# Interface chemistry of a minibinder against a DUF4189 domain-containing protein

The starting design is a 68-residue minibinder that rests its N-terminal loop and its first and third helices against a DUF4189 domain-containing protein. All structures and binding changes described here are computational predictions rather than observations.

Target sequence: MITLVAAGQAFAEGRCPPGQYPIGGPGVGGCAPIPTGGESGTSAPRPDGRWIKTWGAISLSPASGDMGASKGHKDKSAAETEAQERCAQYGATDCKVLTTYKNQCVAYATAQEGRKVRTNTGASRESATQNVLAACSKESIGQCKVLYTDCTEPLFKSY

Starting binder sequence: DDFNFDYGRIEEEGEKLAEYMKENGLAGIEEFMELLEKLKAAGDEEKKALSIRIMNMAMDILDAEDEQ

The binder's loop places F3 against target C151 and E153. Helix 1 runs past target P47, D48 and F156, helix 3 offers acidic side chains to target R50 and K53, and both helices touch target W51. Each mutant is made from the best design so far, called the template.

## The helical faces and the N-terminal loop

The first mutant combines R9E, E13Q and L62E. In the starting binder, R9 touches target F156, E13 hydrogen-bonds to the backbone of target D48 while lying near its like charge, and L62 rests on target R50. The mutant's predicted affinity rises above the template's, and all three replacements are carried forward. Q13 keeps the backbone bond and adds another hydrogen bond to D48, while the backbone of E62 bonds to R50. The pose shifts, bringing binder D2 into a salt bridge with target R125. Relief of repulsion at D48 is a plausible contributor, although no replacement is tested alone.

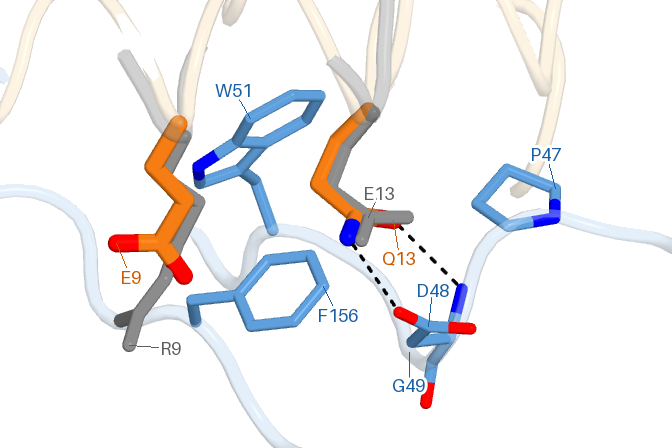
E13Q and R9E near target D48, W51 and F156, with old side chains in gray, new ones in orange and target residues in blue. In every panel, a dashed line is a polar contact in that particular model; the text counts only contacts that most of the models share.

F3Q and E23N replace a ring lying against target Q104, C105, C151 and E153 and a glutamate touching target A44. By the model's reckoning, this mutant is a far weaker binder than the template. It cannot be placed reliably on the target. Loss of the ring's broad packing is the likelier cause, but E23N may contribute.

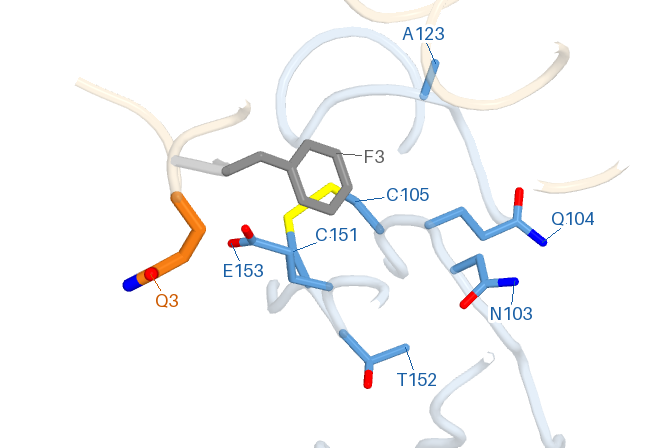
F3Q overlaid on the template's pose, near target Q104, C105, C151 and E153.

F3Y alone adds a hydroxyl to that same ring. What it produces in the model is tighter binding, and the mutant becomes the template. Y3 retains the phenylalanine's contacts and also reaches target A123, hydrogen-bonding to its backbone. Although binder F5 loses contact with target E153, the tyrosine probably gains by satisfying a polar group without giving up aromatic packing.

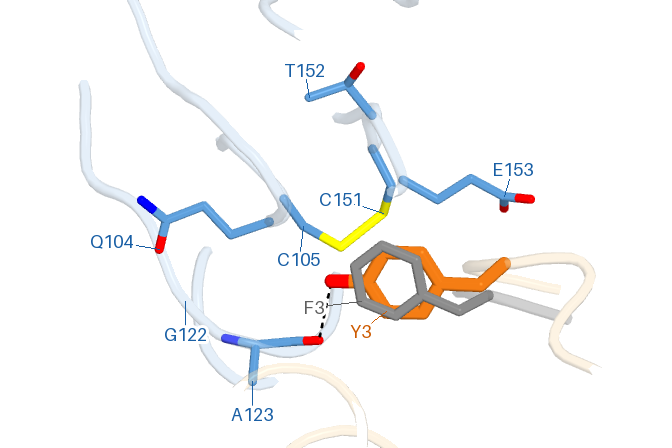
F3Y among target Q104, C105, A123, C151 and E153.

## The surface around target W51

Q13Y replaces the glutamine that hydrogen-bonds to target D48 and lies against target W51 and F156. This helix 1 replacement is predicted to weaken binding greatly, and no dependable pose emerges. A bulky, rigid ring probably cannot reproduce the amide's bonding geometry in the available space.

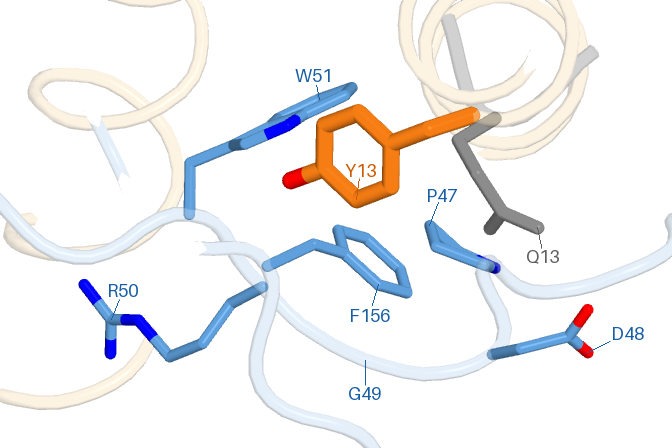
Q13Y overlaid on the template's pose, near target D48, W51 and F156.

The next mutant is built with D1E and M55F, where D1 only grazes target R125 and M55 sits against target W51 and P154. Toward the target, it is computed to be much the weaker binder. Its placement is uncertain. Phenylalanine may fit poorly where flexible methionine adapts to two rings, though D1E cannot be excluded as a cause.

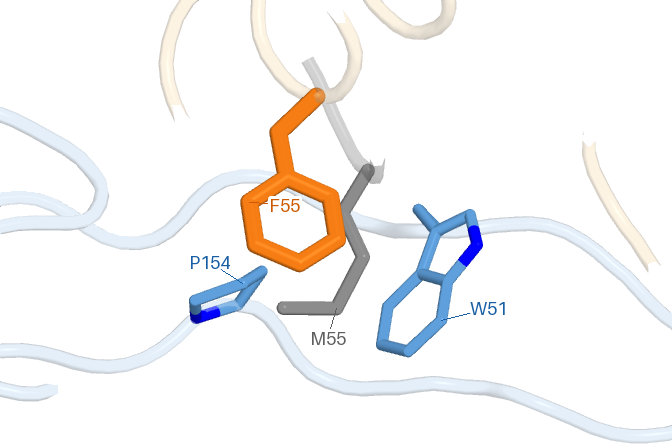
M55F beside target W51 and P154.

M55F is then combined with Y3F and E62L, which restore starting residues. In the template, Y3 bonds to target A123 and E62 forms a salt bridge with target R50. The combination is expected to be highly detrimental to binding. Both interactions disappear, and although F55 reaches target L155 and F156 as well, the pose shifts and binder Q13 loses its hydrogen bonds to target D48. The extra nonpolar contact apparently fails to repay these polar losses.

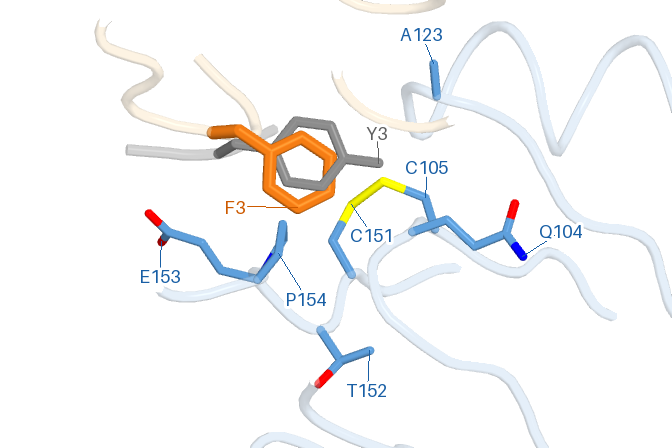
Y3F near target Q104, C105, A123, E153 and P154.

N56L replaces a helix 3 asparagine that hydrogen-bonds to target N103. Predicted affinity sinks far below the template's. Leucine still touches N103, but its side chain cannot form a hydrogen bond, which suggests that this site needs a polar partner more than it needs filling.

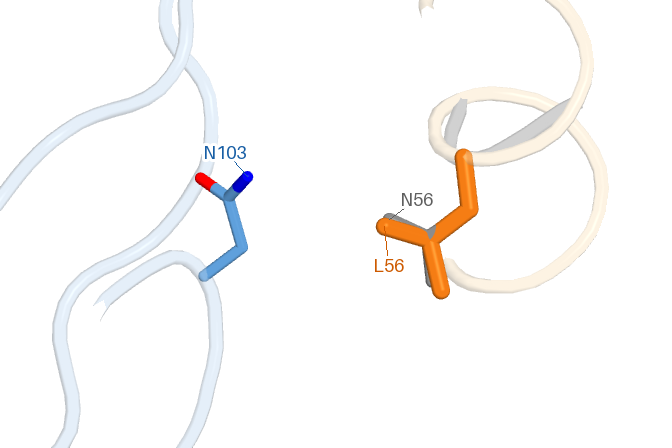
N56L beside target N103.

G14A and L17F alter helix 1, where G14 is only marginally in contact with target W51 and L17 rests on target P47. The model rates this mutant a stronger binder than the template, and both replacements are kept. A14 and F17 merely brush those same partners, while binder Y20 gains contact with P47 and binder D63 loses its salt bridge to target R50. The direct contacts do not explain the gain; a steadier helix or better internal packing might.

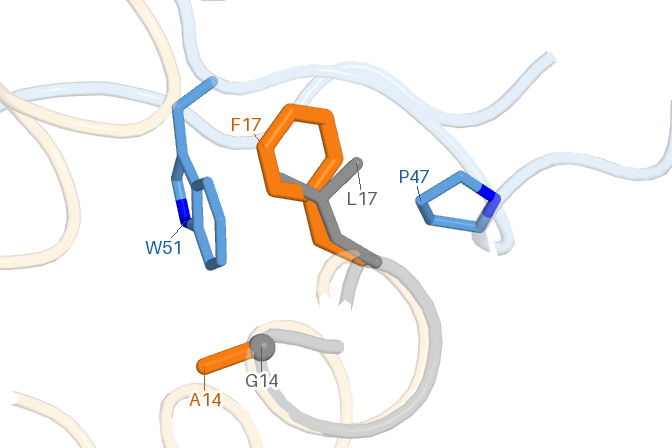
L17F and G14A near target P47 and W51.

M59F changes a methionine that spans target W51, I52, K53 and P154. The computed result is much weaker binding, with no trustworthy pose. As suspected at binder position 55, a flat ring may be unable to follow a surface that suits a flexible chain.

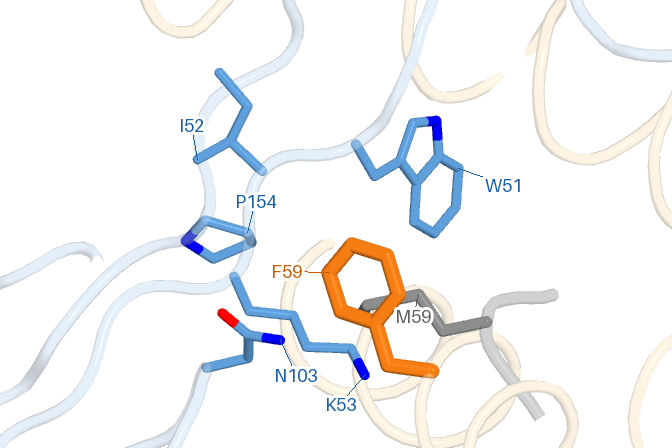
M59F among target W51, I52, K53 and P154.

## The flanking loops and salt bridges

Y3F and E62L are next paired with E67D. Y3 and E62 engage target A123 and R50 respectively, whereas E67 has no lasting target contact. These replacements are predicted to weaken binding. F3 and L62 still pack against the target, but the hydrogen bond and salt bridge are gone, which probably accounts for the decline. The loss is smaller than when they accompanied M55F, consistent with a cost from that ring, although the templates differ.

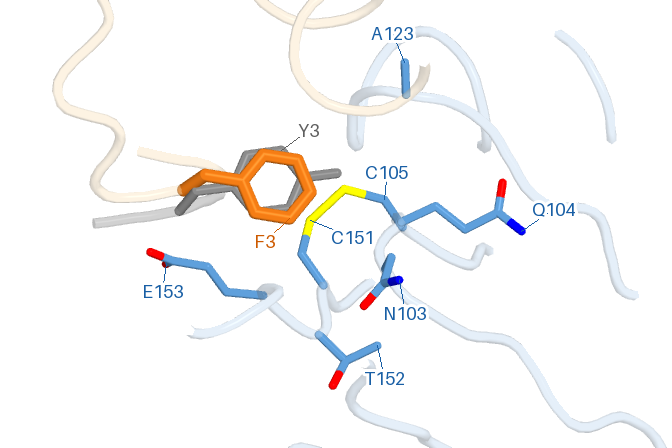
Y3F near target Q104, C105, A123 and C151.

Another mutant carries F5N and D63A, replacing a ring that rests on target P154 and an aspartate paired with target K53. In the model it is by far the weaker binder. Neither new residue holds a steady contact, the pose shifts, and binder D1 and D2 lose some of their interactions around target S124 and R125. Either replacement could be responsible, since each removes an anchor from one end of the binder.

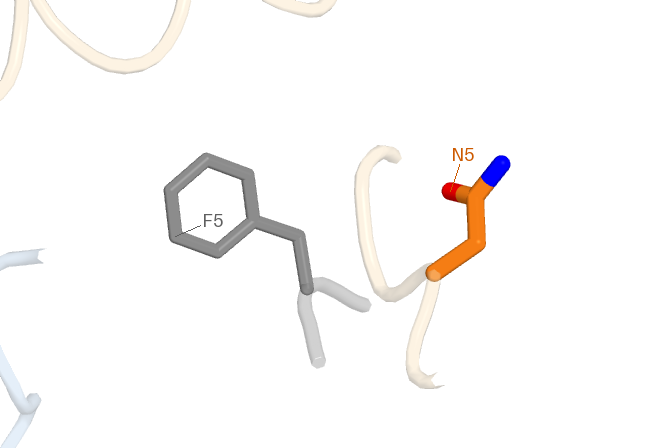
F5N, with no target residue near enough to be drawn.

F17L and Y20W modify helix 1, where F17 skims target P47 and Y20 lies against target R46 and P47. The pair is expected to be detrimental to binding. L17 regains contact with P47, while W20 leaves it to lie on target P45 and R46, and binder D63 recovers its bridge to target R50. These exchanges offer no clear explanation, though the mutant may undo part of the earlier helix 1 gain.

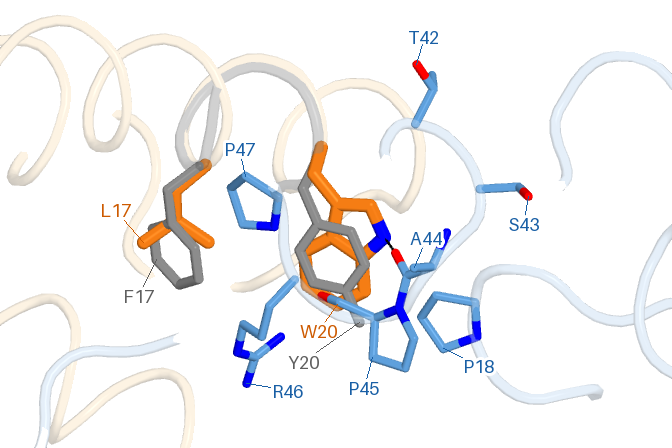
Y20W and F17L near target P45, R46 and P47.

F5S, on its own, replaces the ring that contacts target P154. Modelled affinity falls far below the template's, and the binder finds no convincing placement. This isolates the importance of F5, whose nonpolar bulk probably helps seat the N-terminal loop, and it fits the result for the mutant containing F5N.

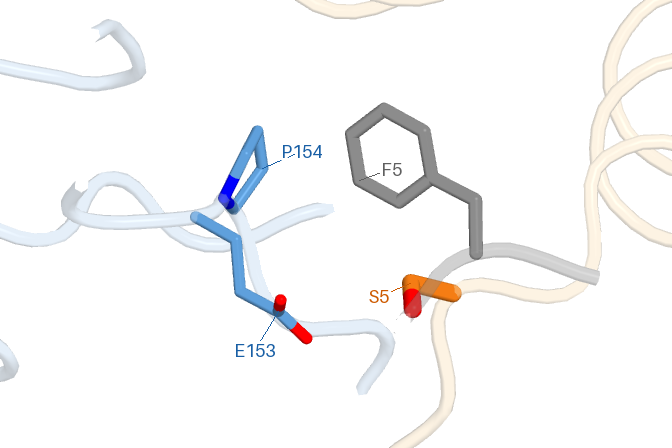
F5S overlaid on the template's pose, near target E153 and P154.

A14S adds a hydroxyl to a residue at the fringe of target W51. By the model's reckoning, the mutant is about as good a binder as the template, which keeps A14. Serine makes no persistent target contact, so the position seems to accept either small residue.

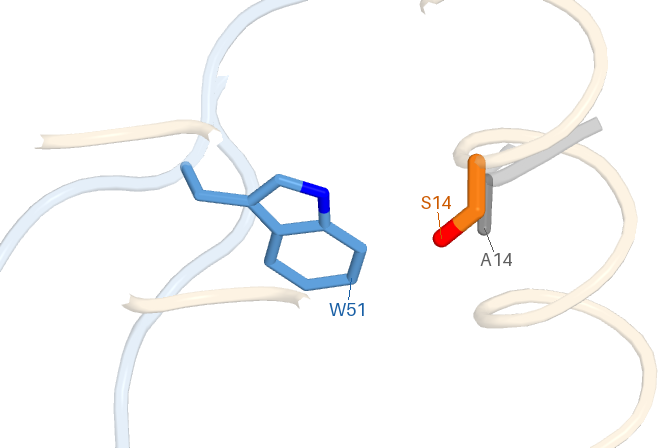
A14S near target W51.

## The loop anchor and the helical core

D2V, Y3T and Y20W are introduced together. D2 holds target R125 through a salt bridge and a bond to its backbone, Y3 bonds to target A123 and packs nearby, and Y20 covers target R46 and P47. What the combination produces is much weaker predicted binding, without a well-defined pose. Removing both the charge and the ring from the loop is a likely cause, but the separate effects are unresolved.

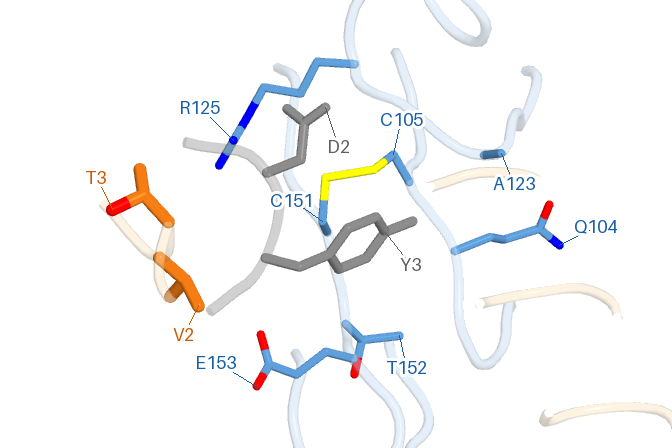
Y3T and D2V overlaid on the template's pose, near target C105, A123, R125 and C151.

Q13E, Y20F and I52V change binder residues that meet target D48, P47 and P154 respectively. Spread over both helices, they greatly weaken computed binding, and no reliable pose is found. Q13E would return a negative charge to the neighbourhood of D48, an explanation that agrees with the first mutant, although neither isolates it.

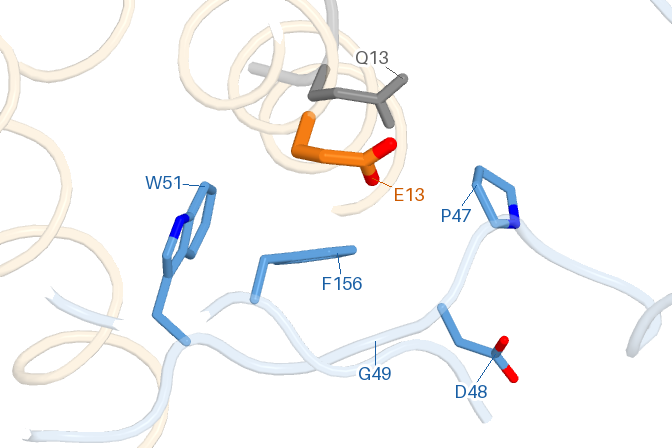
Q13E near target D48, W51 and F156.

The M59A mutant shortens the side chain lying across target W51, I52, K53 and P154. It is predicted to be much the weaker binder. Alanine still touches W51 and K53 but no longer reaches the other two, and a new salt bridge from binder D60 to K53 does not compensate. Together with M59F, this suggests that the site needs both reach and flexibility.

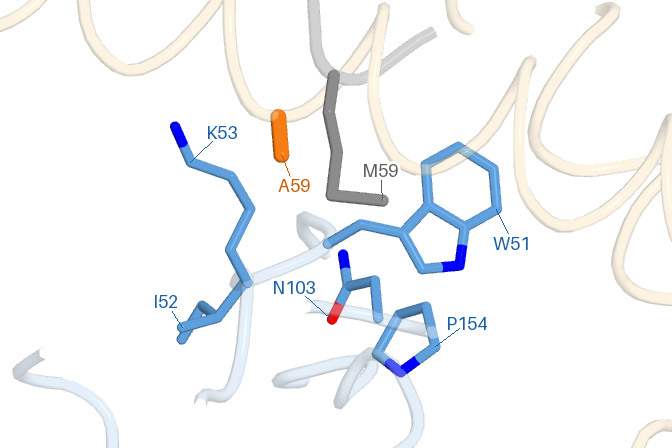
M59A among target W51, I52, K53 and P154.

Y3F is combined with I52H, changing the tyrosine bonded to target A123 and the binder isoleucine resting on target P154. The pair is expected to be strongly detrimental to binding. The model settles on no credible pose. The missing hydroxyl probably contributes, and the more polar histidine may suit the proline surface poorly.

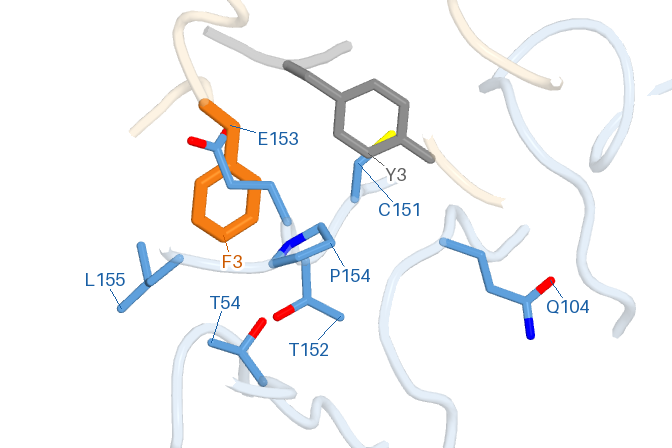
Y3F overlaid on the template's pose, near target Q104, C151, E153 and P154.

## The interface as a whole

The best design carries F3Y, R9E, E13Q, G14A, L17F and L62E. It is predicted to bind far better than the starting design, in a confidently modelled pose.

Final binder sequence: DDYNFDYGEIEEQAEKFAEYMKENGLAGIEEFMELLEKLKAAGDEEKKALSIRIMNMAMDIEDAEDEQ

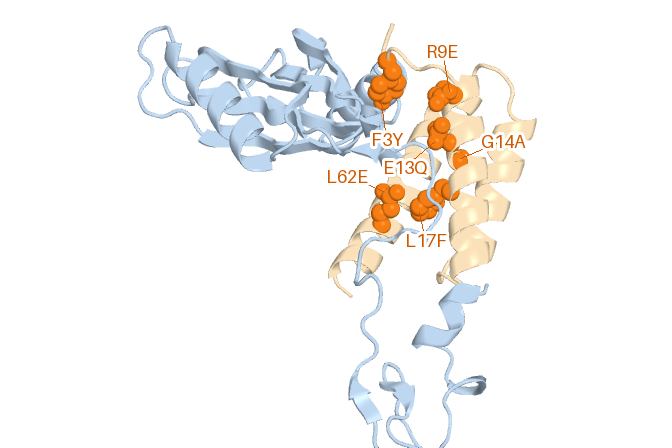
The final complex, with the target in pale blue, the binder in pale orange and side chains that differ from the start as orange spheres.

In the binder's N-terminal loop, the predictions favor an acid at position 2 facing target R125, a tyrosine at 3 that both packs and bonds to target A123, and a nonpolar ring at 5 against target P154. On the helices they favor neutral amides at 13 and 56, for target D48 and N103, and flexible methionines at 55 and 59 over target W51 and P154. Acids at 62, 63 and 66 complement target R50 and K53, while a small residue at 14, together with binder F17, Y20 and I52, completes the preferred arrangement.

The evidence is most direct at binder positions 3, 5, 13, 56 and 59, where single replacements change the outcome; the other preferences rest mainly on combined replacements or modelled contacts. The predictions argue against stripping the loop of its rings, putting bulk or negative charge at 13, making 56 nonpolar, shortening M59, or exchanging either interface methionine for phenylalanine.